# Side-chain recognition between a nanobody and phosphoribosyl-ATP pyrophosphatase

The starting design is a 126-residue nanobody that sits against a largely helical surface of phosphoribosyl-ATP pyrophosphatase from Deferribacterales. All structures and binding effects described here are computed, and none has been tested by experiment.

Target sequence: MNVEIIEKLVEVVRERKANPSDNSYTCQLLNGGSNKIIKKLGEENAELIKAILTEDDKDVAGETADLLYHLIVALEFRNVQFEDVLGVLQERFGKSGIRK

Starting nanobody: QVQLVESGGGLVQPGGSLRLSCAASGFSSHLYSALGMGWFRQAPGQGLEAVAAISGSGGRTYYADSVKGRFTISRDNSKNTLYLQMNSLRAEDTAVYYCAATFLTFISDSEGMDYWGQGTLVTVSS

In silico complex, binder last:
Amino acid sequence: MNVEIIEKLVEVVRERKANPSDNSYTCQLLNGGSNKIIKKLGEENAELIKAILTEDDKDVAGETADLLYHLIVALEFRNVQFEDVLGVLQERFGKSGIRK
Amino acid sequence: QVQLVESGGGLVQPGGSLRLSCAASGFSSHLYSALGMGWFRQAPGQGLEAVAAISGSGGRTYYADSVKGRFTISRDNSKNTLYLQMNSLRAEDTAVYYCAATFLTFISDSEGMDYWGQGTLVTVSS
């Protein structure tokens, strides 16, 4: 399982945050603030639920990826590190989240 | 810094062909292969229209009804390049053509794009 792509997605969102553009979807989400980001999270979650119920495996993976992207945008908007999320999950297993 | 740069535009007669290219720079090659990409166009006095789009792997494509059968989108992930082969060109294809990129699955929606080129002009005139 390759989790390196999540680090790359975080890097992309941080790059868009640092280099604003009116024509960037990610910048429009960040500039739109919590109301816009929350709305998109709800929409993408509904699309994933629909895909799980009615669509094939590729569509489920695609909608999951879209939801994950929007979660990363929300975390970056709030300055919550993805590593903190992993730390919470690791604490629930009673182990450190550090790996070589 | 990530940049998309279009090339290959110009003047062509009706029925002619052009091939547009979009060079992506500032991405690592494996980040480029994760990008969905598309071509959008804007005719004088008109709004922006999606023309064609392609997933990162190349496995999914979209074409506007107005260009189906005449235009072909393709990508070369080893060269970080997107292409639009335009055949059987018509006067209504006259527009500025833009390359755009996204990490989202809905690659035909201009509002979901994160990176844009500056555009290349295509003029189809007799």

Residues are numbered sequentially along each chain, without an antibody numbering scheme. Most of the interface comes from CDR3, the third binding loop. Its F103 lies against target L9, V12 and Y69, its L104 rests on target Y25 and Y69, and its T105 hydrogen-bonds to target D66. Further along, binder M113 pairs backbone to backbone with target Y25, binder D114 hydrogen-bonds to the target segment from S24 to T26, and binder Y115 meets target E15 and R16. Outside this loop, H30 in CDR1 engages target K8, and framework residue W116 engages target N23.

Each mutant is made from the running best and compared with it, beginning with this design.

## 1. G59P

The modeled complex suggests that G59P does not change binding to the target. Neither glycine nor proline makes a lasting target contact from this CDR2 position, which may be why a much more restricted backbone is tolerated. The starting design remains the running best.

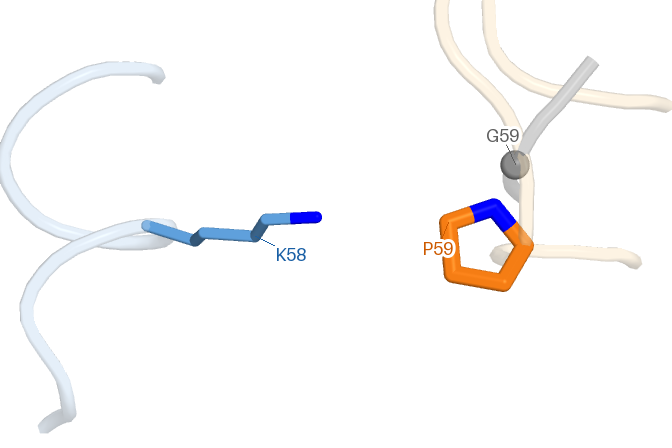
G59P is shown near target K58, with the old side chain in gray, the new one in orange and target residues in blue. Each close-up shows one of several predicted models, with close polar atoms joined by dashes; the text goes by what most predictions agree on, which may be fewer bonds.

## 2. L31Q

The predicted effect of L31Q on binding is detrimental. The leucine, in CDR1, only grazes target K8, and the glutamine mutant cannot be placed reliably on the target. A nonpolar side chain may suit this edge of the interface better, although so faint a contact explains little. Leucine stays.

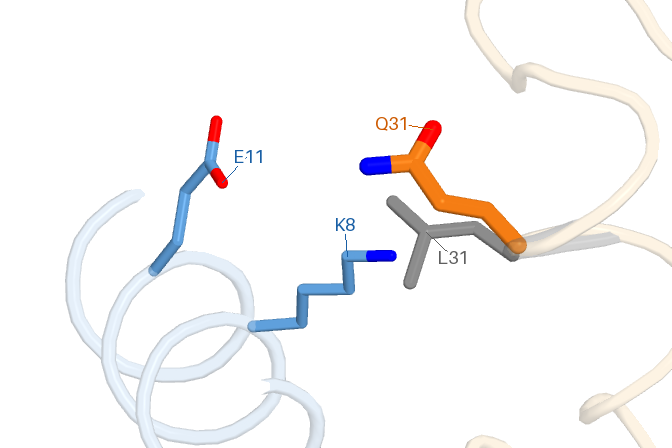
L31Q is laid onto the earlier design's pose beside target K8 and E11.

## 3. D114L

D114L yields a binder that is expected to grip the target less firmly than the running best. In CDR3, the aspartate hydrogen-bonds to the side chains of target S24 and T26 and to the backbone of Y25 and T26. Leucine is similarly branched, but its side chain cannot form hydrogen bonds. That loss is the probable cause, though the mutant has no dependable pose to inspect. It is not carried forward.

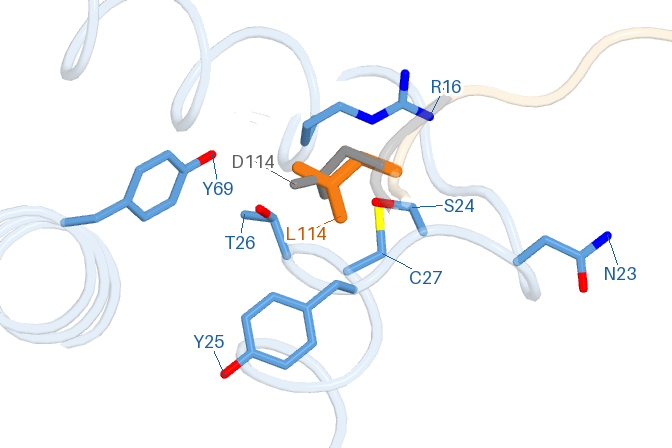
D114L is superimposed on the earlier pose, among target residues including R16, S24, Y25 and T26.

## 4. D114Q

D114Q is worth a look, because it is predicted to impair binding even though the side chain remains polar. How this mutant sits is uncertain. A neutral amide may be a poorer partner than a carboxylate for the hydroxyl and backbone groups clustered around target S24 and T26. Aspartate is retained.

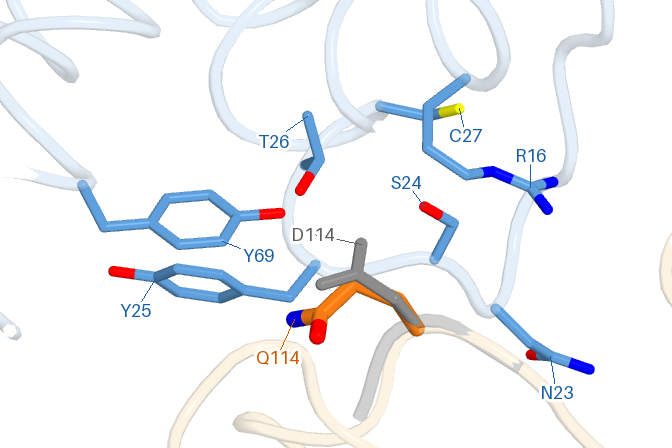
D114Q is overlaid on the earlier pose, with target R16, Y69 and the stretch from N23 to C27.

## 5. D114S

D114S likely leaves complex formation about the same, according to the model. The pose shifts, however, and the serine has no persistent target contact. Binder F103 leaves target L9 and V12, and binder T105 loses a hydrogen bond to target D66.

In exchange, binder S57 hydrogen-bonds to target D59 and binder R60 forms a salt bridge with target E47. These contacts appear to compensate, so the tie is no evidence that serine does the work of aspartate. The running best is unchanged.

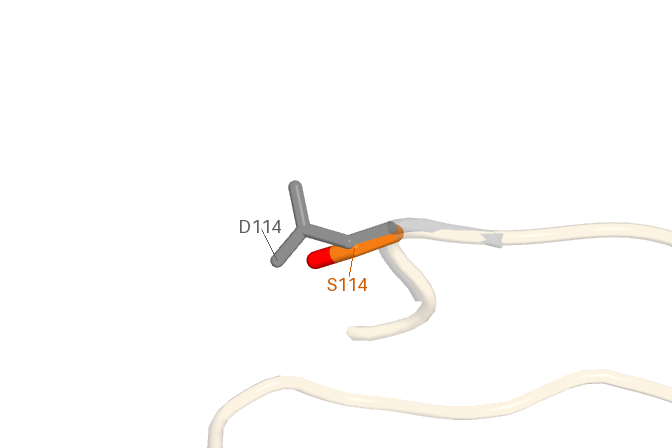
D114S is shown with the old binder laid onto the new pose and no target residue close enough to draw.

## 6. D114E

The modeled complex suggests that D114E tightens binding relative to the running best. Glutamate preserves the hydrogen bonds to target S24, Y25 and T26, and adds both a salt bridge and a hydrogen bond from its own backbone to target R16. The extra methylene plausibly lets the carboxylate reach the arginine without leaving its earlier partners.

Elsewhere, binder L31 settles against target I5, while binder Y115 loses its contacts with target E15 and R16. This mutant becomes the running best.

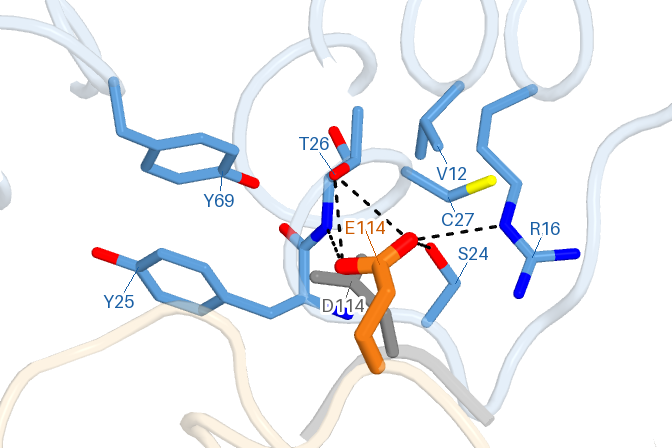
D114E is shown with neighboring target residues, including R16, S24, Y25 and T26.

## 7. E114M

The computed effect of E114M on binding is strongly detrimental, and no trustworthy pose emerges. Methionine is long and flexible like glutamate, but it offers no charge to target R16 and little hydrogen bonding to target S24 and T26. Reach alone seems insufficient, and glutamate stays.

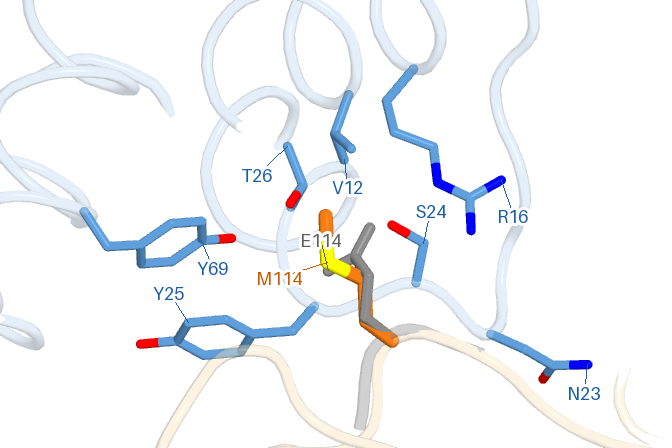
E114M is laid onto the earlier pose near target R16 and the segment from N23 to T26.

## 8. F106K

F106K yields a binder that is predicted to grip the target far more firmly than the running best. The contacts do not explain this gain. Neither side chain holds a steady target contact from this CDR3 position, and packing is lost between binder L31 and target I5 and between binder T105 and target G62.

One possibility is that a positive charge suits the acidic surface around target E63 and D66 better than an unpartnered aromatic ring does. The running best is now D114E/F106K.

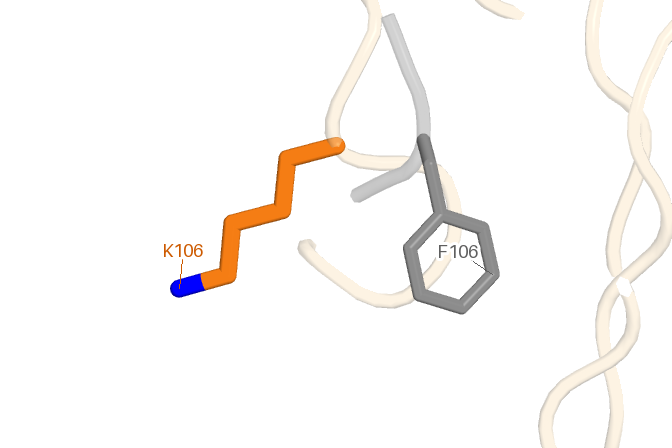
F106K is shown with no target residue near enough to be drawn.

## 9. L104W

L104W merits attention, because it greatly impairs modeled binding. The CDR3 leucine fits against target Y25, D66 and Y69. Tryptophan still touches Y25 and D66 but trades Y69 for H70, and binder T105 loses its hydrogen bond to the backbone of target G62.

The indole is probably too bulky to sit as leucine does. A new salt bridge between binder K106 and target E63 does not make up the difference, and leucine is kept.

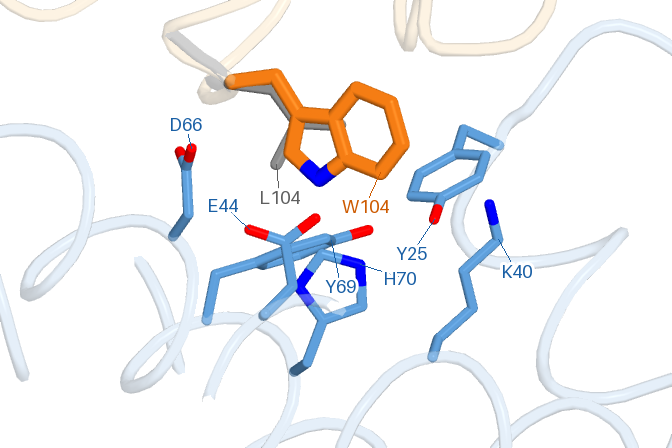
L104W is shown among target Y25, K40, E44, D66, Y69 and H70.

## 10. E114S

E114S is expected to disfavor complex formation by a wide margin. Serine hydrogen-bonds to target T26 and, through its backbone, to target S24, but the links to target R16 and to the T26 backbone disappear. Added packing by binder L31, F103 and T105 fails to compensate.

Serine earlier matched aspartate, but in a shifted pose and against a residue with no bridge to the arginine. There appears to be more to lose with glutamate, which remains in place.

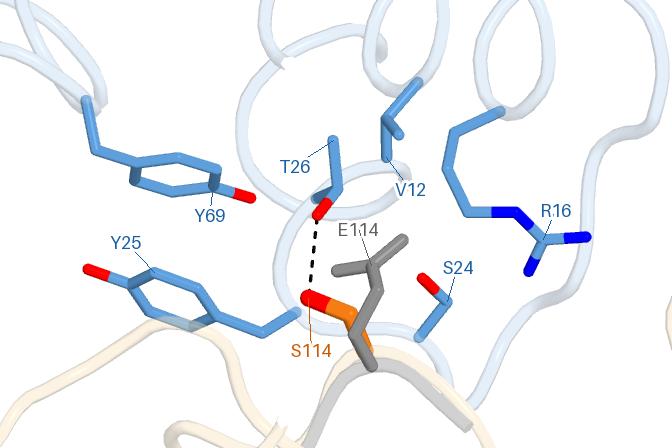
E114S is shown with target V12, R16, S24, Y25, T26 and Y69.

## 11. E114L

Modeling suggests that E114L greatly loosens binding relative to the running best. The mutant has no well-defined placement, but a hydrocarbon side chain could keep neither the salt bridge to target R16 nor the hydrogen bonds to target S24 and T26. Leucine thus fares poorly in place of either acid, and the mutation is set aside.

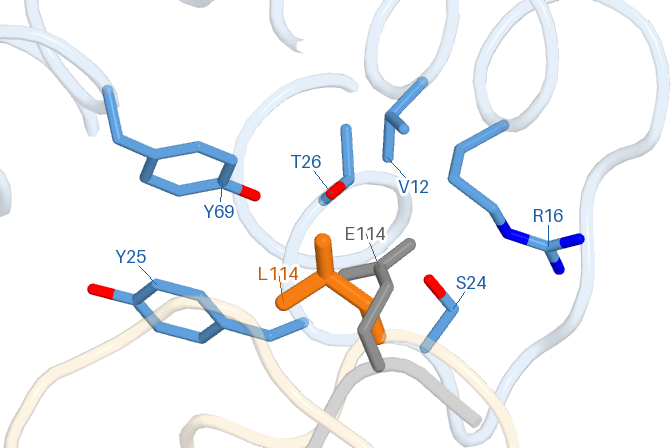
E114L is shown in the neighborhood of target R16, S24, Y25 and T26.

## 12. F103V

The predicted effect of F103V on binding is neutral. In the running best, this CDR3 phenylalanine lies against target L9 and V12. Valine touches target L9 and Y69, and binder T105 gains packing against target G62. This hydrophobic patch seems to accept a smaller nonpolar partner, but with no gain, phenylalanine stays.

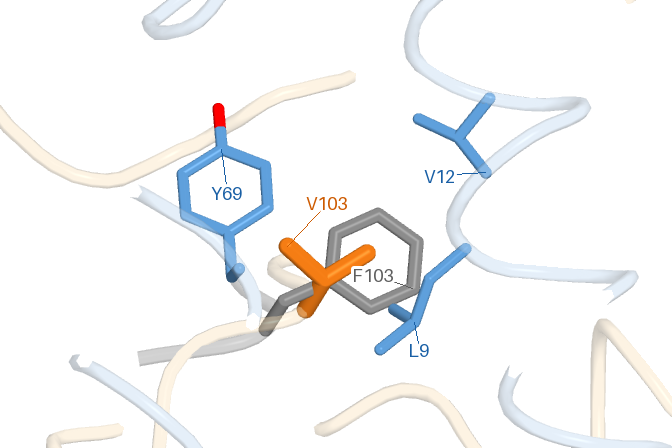
F103V is shown beside target L9, V12 and Y69.

## 13. E111H

E111H yields a binder that is expected to hold the target about as firmly as the running best. Both glutamate and histidine merely brush target Y25 and Q28 from this CDR3 position, while binder T105 picks up contact with target G62 in the mutant. Such light engagement may explain why removing the negative charge matters little here. The mutation is not adopted.

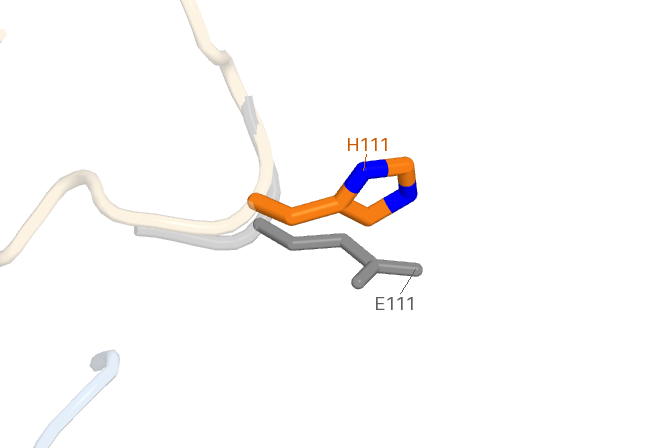
E111H is shown without target residues, none being close enough to draw.

## 14. L31W

L31W is worth a look, because predicted binding hardly moves despite a broader contact surface. Leucine has no stable target contact in the running best, whereas tryptophan spreads across target I5, K8, L9 and V12. Binder T105 also gains packing against target G62. The contacts do not reveal why this extra CDR1 surface brings no benefit, and leucine remains.

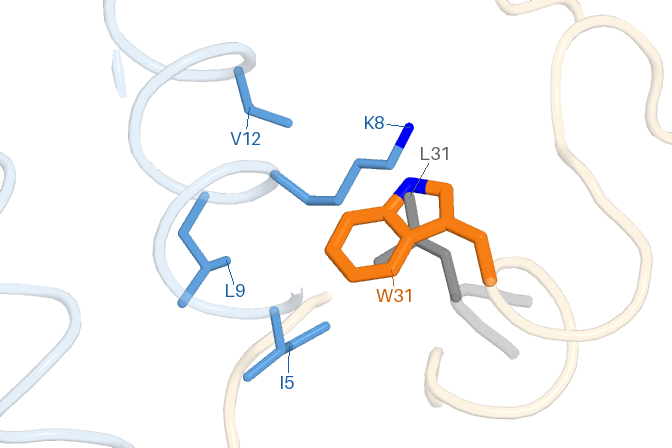
L31W is shown alongside target I5, K8, L9 and V12.

## 15. Y115D

Y115D likely disfavors complex formation, judging from the model. The CDR3 tyrosine rests against target R16, and aspartate replaces that packing with a salt bridge. At the same time, binder E114 loses its backbone hydrogen bond to the arginine. A second acid may add little where the charge is already paired, while disturbing the arrangement next door. Tyrosine is retained.

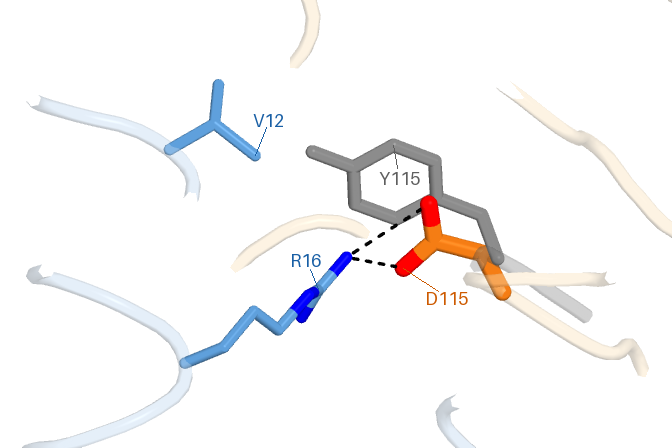
Y115D is shown with target V12 and R16.

## 16. T105S

The modeled complex suggests that T105S leaves binding essentially unchanged. Serine keeps the side-chain and backbone hydrogen bonds from this CDR3 position to target D66, although the bond to the backbone of target G62 is lost. The shared hydroxyl therefore seems more relevant than threonine's methyl group. The running best keeps threonine.

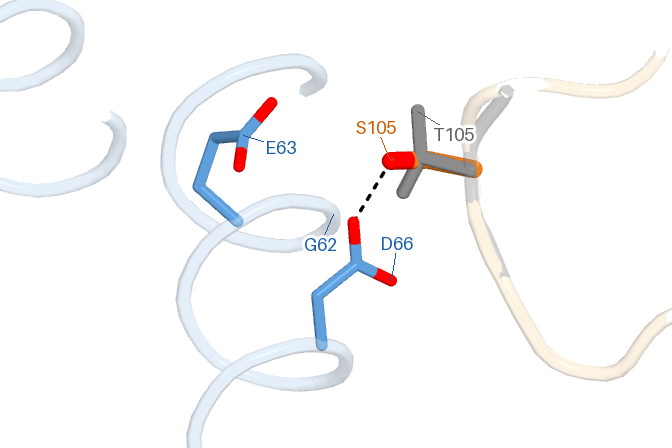
T105S is shown next to target G62, E63 and D66.

## 17. G112Y

The computed effect of G112Y on binding is favorable. Glycine at this CDR3 position scarcely reaches target Y25. Tyrosine lies against that ring and hydrogen-bonds to target K40, so its aromatic body and polar tip each find a partner, which plausibly accounts for the gain.

Binder F103 also gains contact with target Y69, and binder T105 packs against target G62 and D66 while giving up its hydrogen bond to the G62 backbone. G112Y joins the running best.

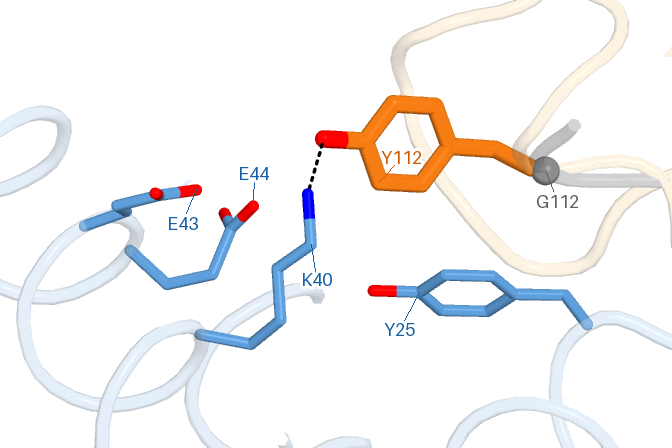
G112Y is shown with target Y25, K40, E43 and E44.

## 18. F103M

F103M yields a binder that is predicted to grip the target about as firmly as the running best. Phenylalanine contacts target L9, V12 and Y69, whereas methionine retains only Y69. As with valine, the exact shape of the nonpolar side chain appears to matter little. Phenylalanine is kept.

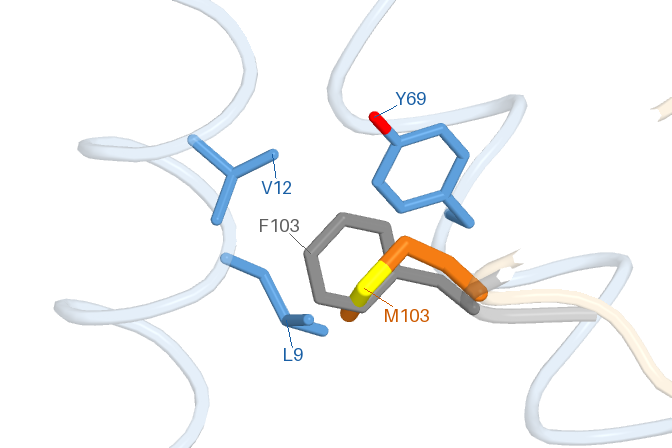
F103M is shown against target L9, V12 and Y69.

## The best design and what the target favors

The best design of the series is D114E/F106K/G112Y. It is predicted to bind far better than the start, and its interface is modeled with confidence.

Final nanobody: QVQLVESGGGLVQPGGSLRLSCAASGFSSHLYSALGMGWFRQAPGQGLEAVAAISGSGGRTYYADSVKGRFTISRDNSKNTLYLQMNSLRAEDTAVYYCAATFLTKISDSEYMEYWGQGTLVTVSS

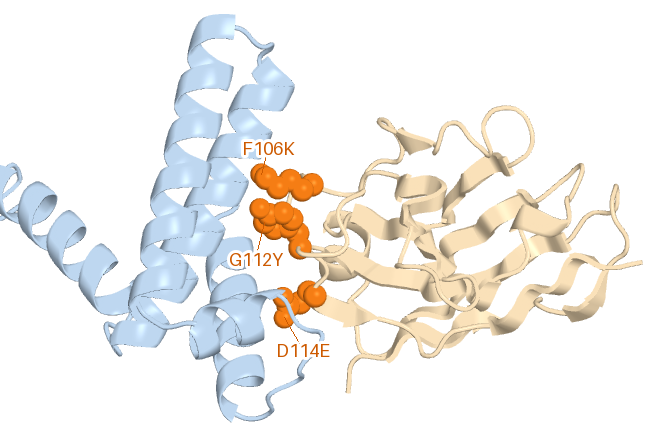
The whole final complex is shown with the target in pale blue, the binder in pale orange and the side chains that differ from the start as orange spheres.

The predictions favor an interface carried by CDR3, with the clearest preference at binder position 114. Glutamate there appears to have both the charge and the length to join target R16 to the segment from S24 to T26. Around it, binder M113 pairs with the backbone of target Y25, binder Y115 rests on target R16, and binder W116 meets target N23.

Tyrosine is favored over glycine at binder position 112, where it spans target Y25 and K40. Lysine is strongly favored over phenylalanine at binder position 106. In the final model it forms salt bridges with target E44 and D66, which fits an electrostatic explanation, although these bridges are absent when the mutation is first made. Binder E111 likewise pairs with target K40 in the final model, a setting in which it is not varied.

Elsewhere in the loop, the models favor leucine at 104, accept several nonpolar side chains at 103, and accept either threonine or serine at 105 as the partner of target D66. They argue against uncharged replacements for binder E114, tryptophan at 104, aspartate at 115 and glutamine at 31. An added salt bridge or a broader contact is not enough by itself to improve predicted binding, particularly when it displaces an interaction that CDR3 already makes.